# Side-chain swaps in a nanobody against bacterial DNA primase

The target was a bacterial DNA primase.

Target sequence: MSRARRSFSPELLARLQGMPVKTALDLLGLYWKPDPDFKPVKNYETERLYVSIGGGVVELLVTGPKWYDSRTEKGGGGAIDLTMHLFRLDFVSAVKRLQSVLGQTA

Starting nanobody, numbered sequentially rather than by an antibody scheme: QWQLVESGGGLVQAGGSLRLSCTASGFTFSDANFGWYRQTAGNEREWVAFIAYDGFAVYADSVKGRFTISRDNAKNTVYLQMNSLKPEDTAVYYCATQLVGEPGKRSWGQGTPVTVSS

The two are predicted to dock like this:
């Protein structure tokens, strides 16, 4: 196996970690809607999103790449930890899932 | 119904440049994400670049630094600027789209062939 197959480029990881949540949800193929009644307190760009996953709905507070799930009291930034959270995947599996949806799998 | 039309493909010498265009209709362009893919005979389509509705871009390692994806919402067009072209970039290039928040709404263009000669 090549070394490239067992390790991810730092540039890819940095880009995935900086990815806006809405973009990551779209790449993951998830249906989502903003809460039209949500009124942000500190940051006017913060939205509450309802995300359909696994037959249920996850509620996220989202500001660009940053996300927070108030029910589990967990948060993060970018596509990798979001994917780990939503699909209960480890880091390597989450990166592979994201590469697969982008078509980067060899 | 959604329509994507690629253009700008052709024959170019190695080291040269081409700009591909993808013009979209039948949906609200500003609510869509776009990707460029390429395919050689006998192989699966390979992702090349992605641009989100807000301009966030991601590139495959094989094209990073040489290709630039961009969008012009006023012209309903996505571009792929391809510089420093190599023979291994020879492929049919496809544009694909997806509506924001609606994963089942995806469409593909017909493809535009690119040949890079040495």
């Amino acid at each position: 196996m090549s070394r490239a197959r067992r390790s991810f480029s730092p540039e890819l990881l940095a880009r995935l970690q900086g990815m806006p949540v809405k973009t990551a949800l779209d790449l993951l193929g998830l249906y989502w809607k903003p809460d039209p009644d949500f009124k942000p307190v500190k940051n006017y760009e913060t939205e509450r999103l309802y995300v359909s996953i696994g037959g249920g709905v996850v509620e996220l507070l989202v500001t660009g790449p940053k996300w927070y799930d108030s029910r589990t009291e967990k948060g993060g930034g970018g596509a990798i930890d979001l994917t780990m959270h939503l699909f209960r995947l480890d880091f390597v599996s989450a990166v592979k899932r994201l590469q697969s949806v982008l078509g980067q799998t060899a | 119904q959604w329509q994507l039309v690629e253009s700008g493909g052709g024959l170019v010498q190695a080291g040269g440049s081409l700009r591909l265009s993808c013009t979209a209709s039948g949906f609200t362009f500003s609510d869509a994400n776009f990707g460029w893919y390429r395919q050689t005979a006998g192989n699966e389509r390979e992702w090349v670049a992605f641009i989100a509705y807000d301009g966030f871009a991601v590139y495959a390692d094989s094209v990073k630094g040489r290709f630039t994806i961009s969008r012009d919402n006023a012209k309903n067009t996505v571009y792929l600027q391809m510089n420093s072209l190599k023979p291994e970039d020879t492929a049919v290039y496809y544009c694909a789209t997806q509506l924001v928040g609606e994963p089942g709404k995806r469409s593909w263009g017909q493809g535009t062939p690119v040949t890079v000669s040495s």

All structures here were computer models, and each effect on binding was predicted from them rather than measured.

## Step 1: V58T

Val58, in the binder's CDR2 loop, rested against the target's helical Arg15 and was swapped for threonine. Predicted affinity decreased sharply, and the variant could not be placed reliably on the target. Threonine is about the size of valine, so the likely cost was a hydroxyl where a nonpolar methyl group had been. The starting design remained the parent sequence, which changed only when a swap improved on it.

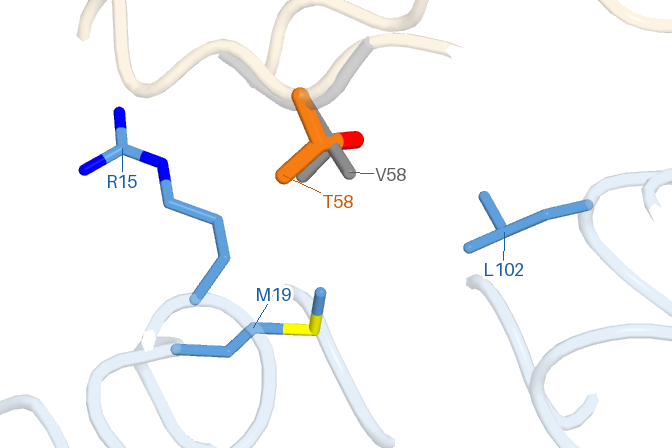
V58T laid onto the parent's pose, with the old side chain gray, the new one orange, and target Arg15, Met19 and Leu102 blue. These views use one predicted model apiece and draw its polar contacts as dashes; the discussion ignores those that don't recur across predictions.

## Step 2: A52H

Histidine replaced CDR2's Ala52, which touched target Thr23. The predicted effect was strongly negative. His52 kept that contact and hydrogen-bonded to target Asp26, but binder residues Phe50, Tyr53 and Phe56 lost contact with target Thr23, Lys22 and Gly18, respectively. The bulky ring probably unsettled its neighbours, outweighing the new bond and some added framework contacts.

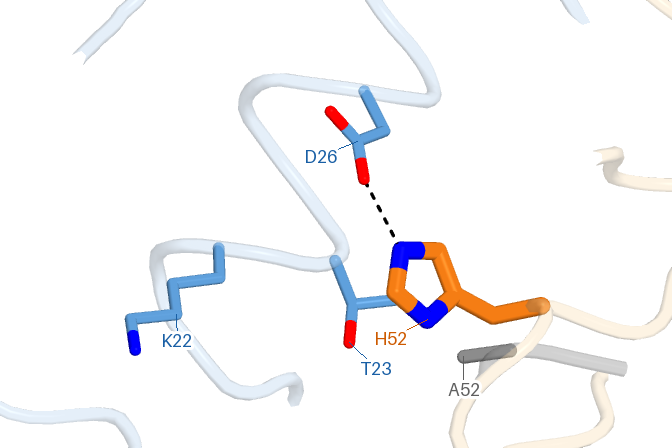
A52H beside target Lys22, Thr23 and Asp26.

## Step 3: F56Y

Phe56 in CDR2 lay across target Arg15, Gly18, Met19 and Pro20. Swapping it for tyrosine was predicted to diminish binding greatly. The new residue hydrogen-bonded to the backbone of Arg15 and Met19 but no longer packed against Arg15. A buried hydroxyl must give up its bonds to water, and the replacements may not have repaid that cost.

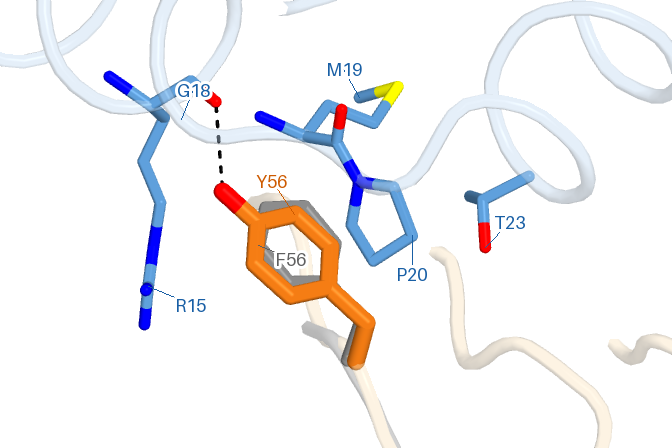
F56Y with target Arg15, Gly18, Met19, Pro20 and Thr23.

## Step 4: Q98T

Gln98 in CDR3, which leaned on target Asp26 and hydrogen-bonded to its backbone, became threonine. The variant was predicted to bind far more weakly. Thr98 made no lasting contact, probably because it was too short. A new salt bridge between binder Lys64 and target Glu11 did not make up the difference.

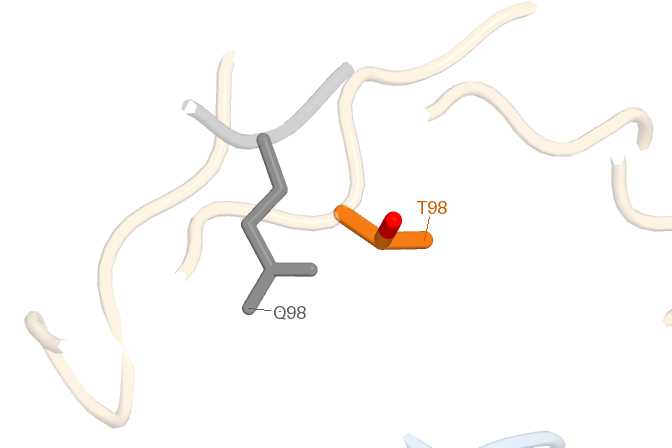
Q98T, with the parent laid onto the new pose and no target residue near enough to draw.

## Step 5: F56L

Leucine took the place of binder Phe56 over target Arg15, Gly18, Met19 and Pro20. Predicted affinity decreased steeply, and no dependable binding arrangement emerged. Leucine is also hydrophobic, which suggested that the broad, flat shape of the ring mattered too.

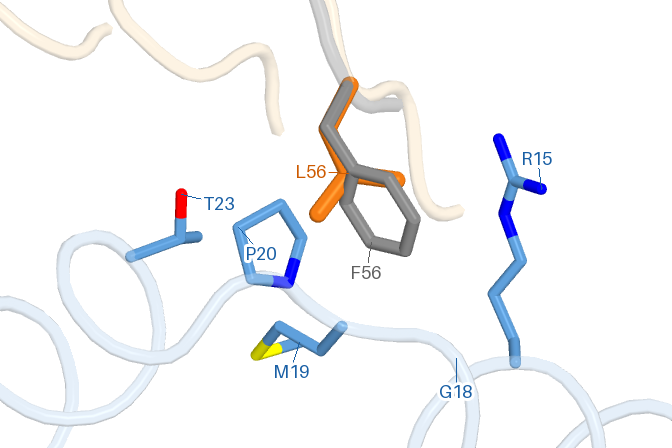
F56L laid onto the parent's pose, with target Arg15, Gly18, Met19, Pro20 and Thr23.

## Step 6: V100L

Val100 in CDR3 sat against target Trp32 and was lengthened to leucine. The predicted effect was negative, though less severe than in the preceding steps. Leu100 still met Trp32, while binder Trp108 gained contact with target Thr105 and binder Asp61 lost its hydrogen bond to target Ser9. These mixed changes did not clearly explain the result.

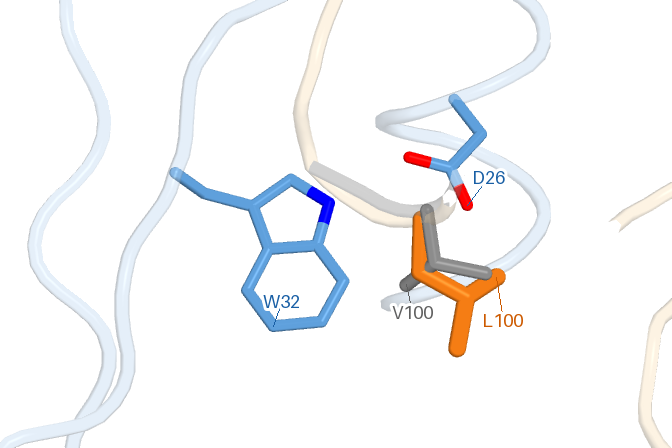
V100L near target Asp26 and Trp32.

## Step 7: A52Q

Binder Ala52, next to target Thr23, was swapped for glutamine. This was predicted to diminish binding severely, and the binder's placement became uncertain. As with histidine, the site seemed to lack room for a larger polar side chain.

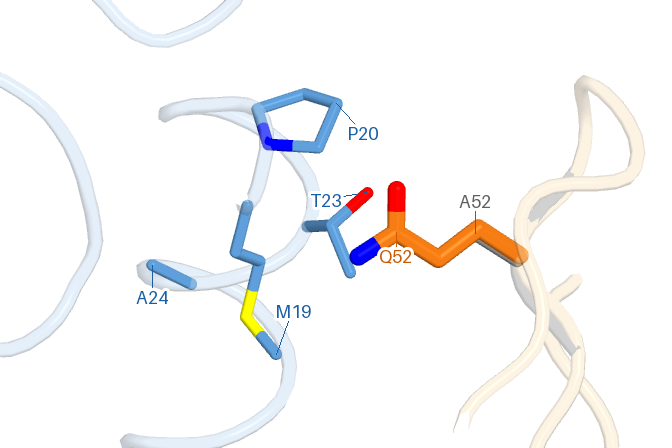
A52Q laid onto the parent's pose, with target Met19, Pro20, Thr23 and Ala24.

## Step 8: G101N

Gly101 in CDR3 used its backbone to hydrogen-bond with target Asp26 and the backbone of target Trp32. With asparagine there, predicted affinity increased. Those bonds were absent from the new model, but Asn101 lay against target Tyr31, and binder Asp61 engaged target Ser9 and Leu12 more fully. Binder Tyr53, Lys64 and Gln98 lost contacts. The added side chain may have helped by reaching a surface that glycine could not, although the wider shifts left the cause uncertain. This variant became the parent sequence.

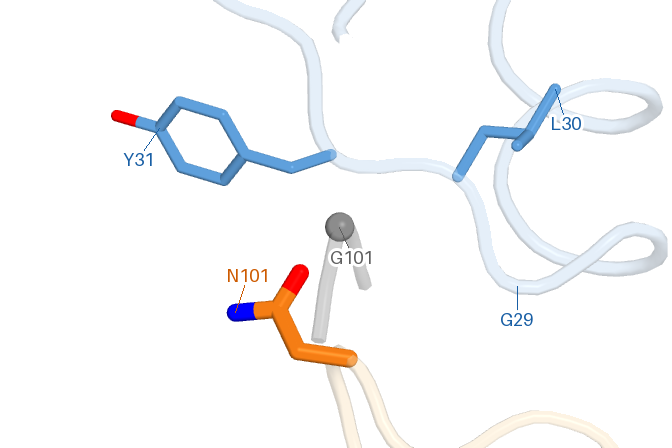
G101N, with the parent laid onto the new pose, beside target Gly29, Leu30 and Tyr31.

## Step 9: F56A

Binder Phe56, still covering target Arg15, Gly18, Met19 and Pro20, was cut back to alanine. The variant was predicted to bind much more weakly and gave no trustworthy complex. A lone methyl group presumably left most of that patch uncovered.

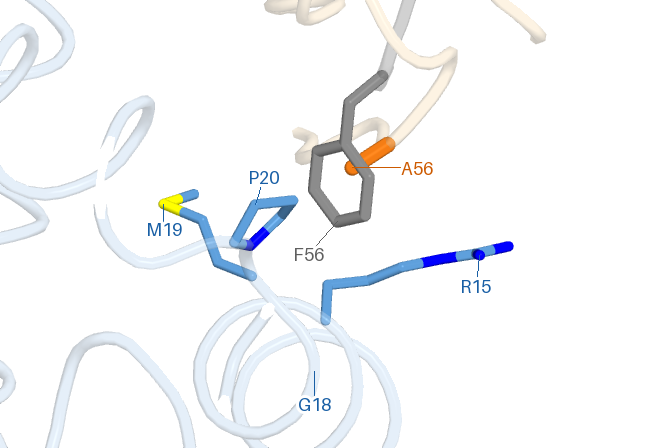
F56A with target Arg15, Gly18, Met19 and Pro20.

## Step 10: Q98N

Binder Gln98 now only grazed target Asp26, Leu27 and Gly29. It was shortened to asparagine, and the predicted effect was strongly negative, with no well-defined placement. Asparagine keeps the amide, so this result and the threonine swap both suggested a need for glutamine's length.

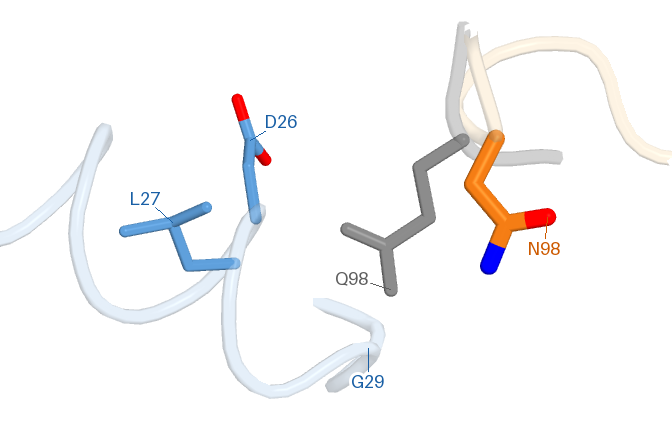
Q98N laid onto the parent's pose, with target Asp26, Leu27 and Gly29.

## Step 11: F50N

Asparagine replaced CDR2's Phe50, which pressed against target Thr23 and Leu27. Predicted affinity decreased greatly, and the modelled complex was unreliable. A small polar amide was probably a poor substitute for a ring covering nonpolar parts of this helix.

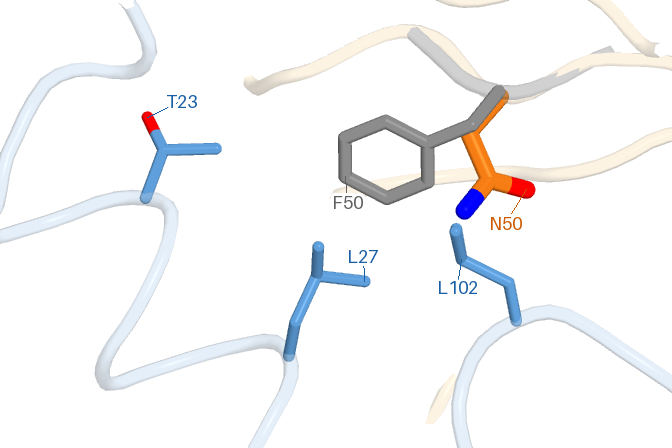
F50N laid onto the parent's pose, with target Thr23, Leu27 and Leu102.

## Step 12: R106F

Arg106 in CDR3, which just brushed the target's Val101, became phenylalanine. The swap was predicted to diminish binding sharply and left the binder's position unresolved. So light a contact did not explain the loss, though the arginine may have supported the shape of its own loop.

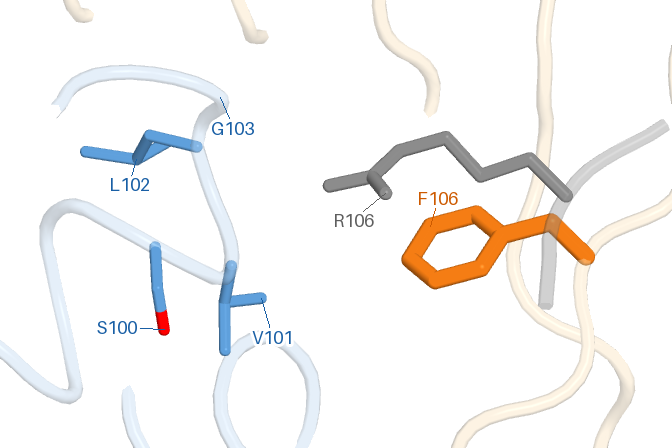
R106F near target Ser100, Val101, Leu102 and Gly103.

## Step 13: V58F

Binder Val58, against target Arg15, was enlarged to phenylalanine. The variant was predicted to bind far more weakly, with no convincing fit to the target. The ring was probably too bulky. Together with the threonine result, this pointed to a site needing both modest size and nonpolar character.

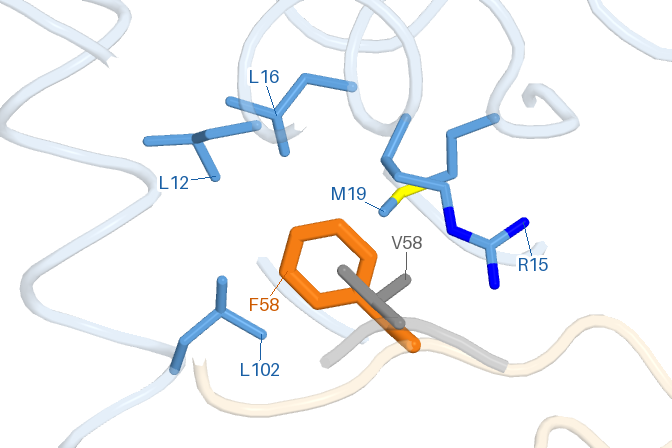
V58F among target Leu12, Arg15, Leu16, Met19 and Leu102.

## Step 14: D54M

Asp54 in CDR2 made only glancing contact with target Pro20 and Thr23 and was swapped for methionine. Predicted affinity decreased steeply, and the variant could not be positioned with any certainty. The contacts offered little explanation. Aspartate often stabilizes tight turns and may have done so here.

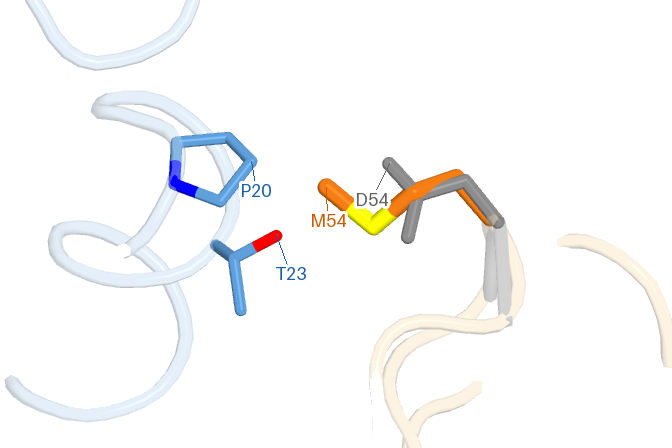
D54M laid onto the parent's pose, with target Pro20 and Thr23.

## Step 15: E102Q

Glu102 in CDR3 had no persistent contact with the target. Changing it to glutamine was predicted to boost binding. Gln102 made no lasting contact either, but binder Gln98 again rested on target Asp26. Removing a negative charge might have eased the loop's approach to that acidic residue, although no direct contact accounted for the gain. E102Q joined G101N in the parent sequence.

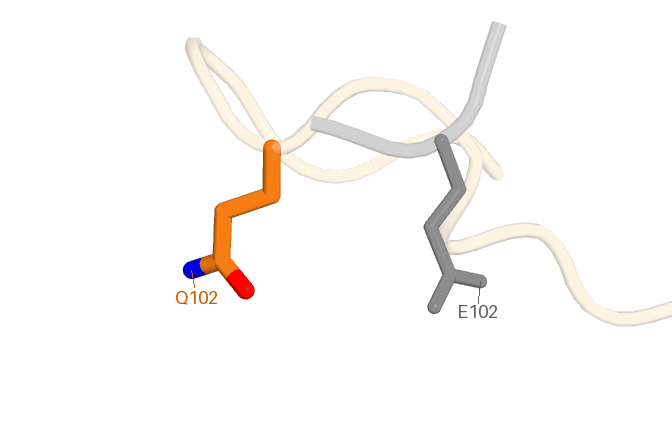
E102Q, with the parent laid onto the new pose and no target residue near enough to draw.

## Step 16: N33H

Asn33 in CDR1, which hydrogen-bonded to target Asp26, became histidine. The variant was predicted to bind more tightly. His33 kept a hydrogen bond to Asp26 and also packed against it and target Thr23, while binder Gln98 lost its packing against Asp26. The ring apparently added contact surface without sacrificing the polar interaction. N33H was carried into the parent sequence.

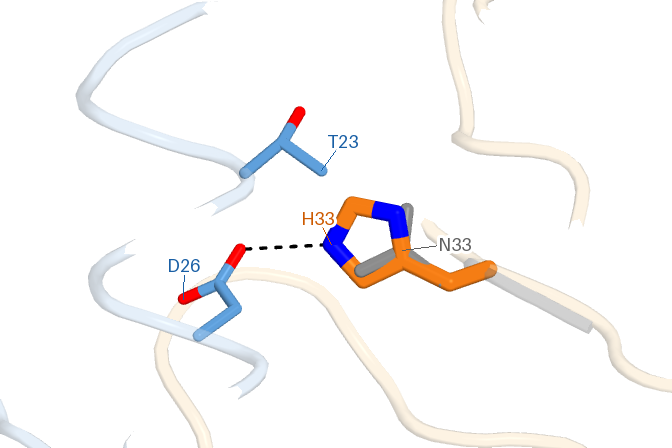
N33H beside target Thr23 and Asp26.

## Step 17: F56I

Isoleucine replaced binder Phe56 on target Arg15, Gly18, Met19 and Pro20. The predicted effect was large and negative. Ile56 reached only Pro20, and binder Val58 lost its contact with Arg15. Despite some gains elsewhere, the branched side chain seemed unable to span the patch as the ring had.

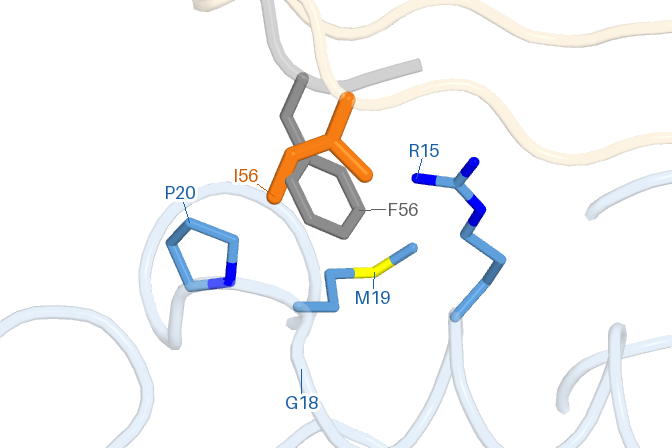
F56I with target Arg15, Gly18, Met19 and Pro20.

## Step 18: A52H

Binder Ala52, still touching target Thr23, was swapped for histidine in the updated parent sequence. Predicted affinity decreased sharply. His52 touched and hydrogen-bonded to Thr23, but binder His33 lost contact with that residue, and framework contacts shifted. As in step 2, crowding of neighbours probably outweighed a new hydrogen bond.

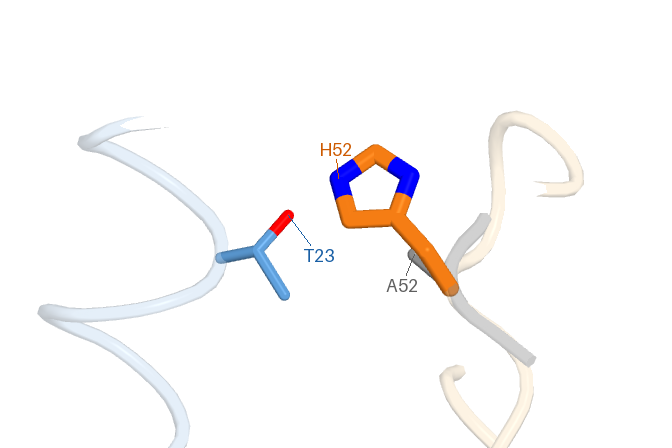
A52H beside target Thr23.

## Step 19: F56E

Binder Phe56, spanning target Arg15, Gly18, Met19 and Pro20, became glutamate. This was predicted to diminish binding greatly. Glu56 formed a salt bridge with Arg15, as did binder Lys64 with target Glu11, but all the ring's packing disappeared and binder Ala52 lost contact with target Thr23. Charge pairing apparently could not replace the close nonpolar fit.

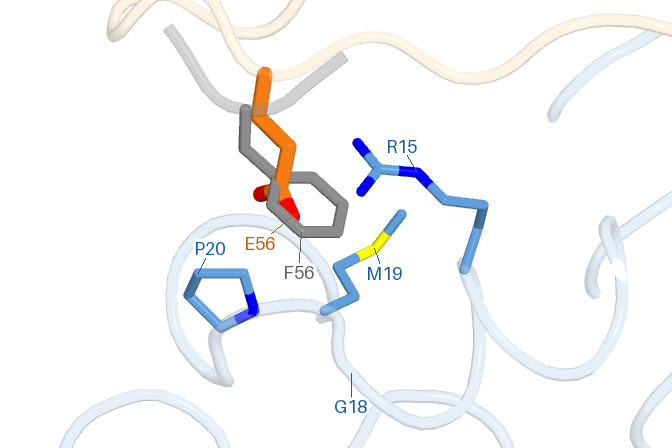
F56E with target Arg15, Gly18, Met19 and Pro20.

## The best design and what the predictions favored

The best design combined N33H, G101N and E102Q: QWQLVESGGGLVQAGGSLRLSCTASGFTFSDAHFGWYRQTAGNEREWVAFIAYDGFAVYADSVKGRFTISRDNAKNTVYLQMNSLKPEDTAVYYCATQLVNQPGKRSWGQGTPVTVSS

It was predicted to bind far more tightly than the start, and its interface was modelled with confidence. In this complex, binder Asn101 touched target Tyr31 and Trp32 and hydrogen-bonded to Trp32 and, through its own backbone, to target Asp26. Binder Gln98 hydrogen-bonded to the backbone of Asp26.

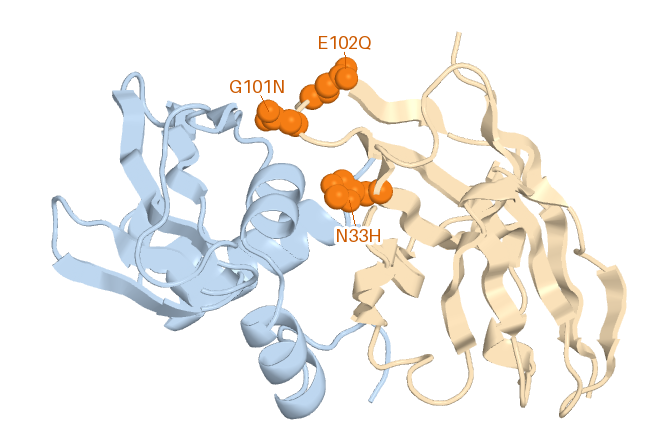
The whole final complex, with the target pale blue, the binder pale orange, and side chains that differ from the start as orange spheres.

In the binder's CDR2, the predictions favored closely fitted nonpolar side chains: phenylalanine at 56 across target Arg15 and Gly18 to Pro20, phenylalanine at 50 on target Thr23 and Leu27, a small alanine at 52, and a compact valine at 58. Around target Asp26, Tyr31 and Trp32, they favored hydrogen-bonding residues with sufficient reach, namely binder His33, Gln98 and Asn101. Valine was preferred to leucine at binder position 100, and neutral glutamine to glutamate at 102. Framework residues Tyr37, Trp47, Asp61 and Trp108, along with the binder's Ala57 and Pro103, also contributed contacts but were not varied.

The predictions argued against replacing binder Phe56, even with tyrosine, enlarging positions 52 or 58, making 50 or 58 polar, or shortening 98. They also disfavored the hydrophobic swaps tried at binder Asp54 and Arg106, however slight those residues' contacts appeared. An extra hydrogen bond or salt bridge did not improve predicted binding when it came at the expense of CDR2 packing.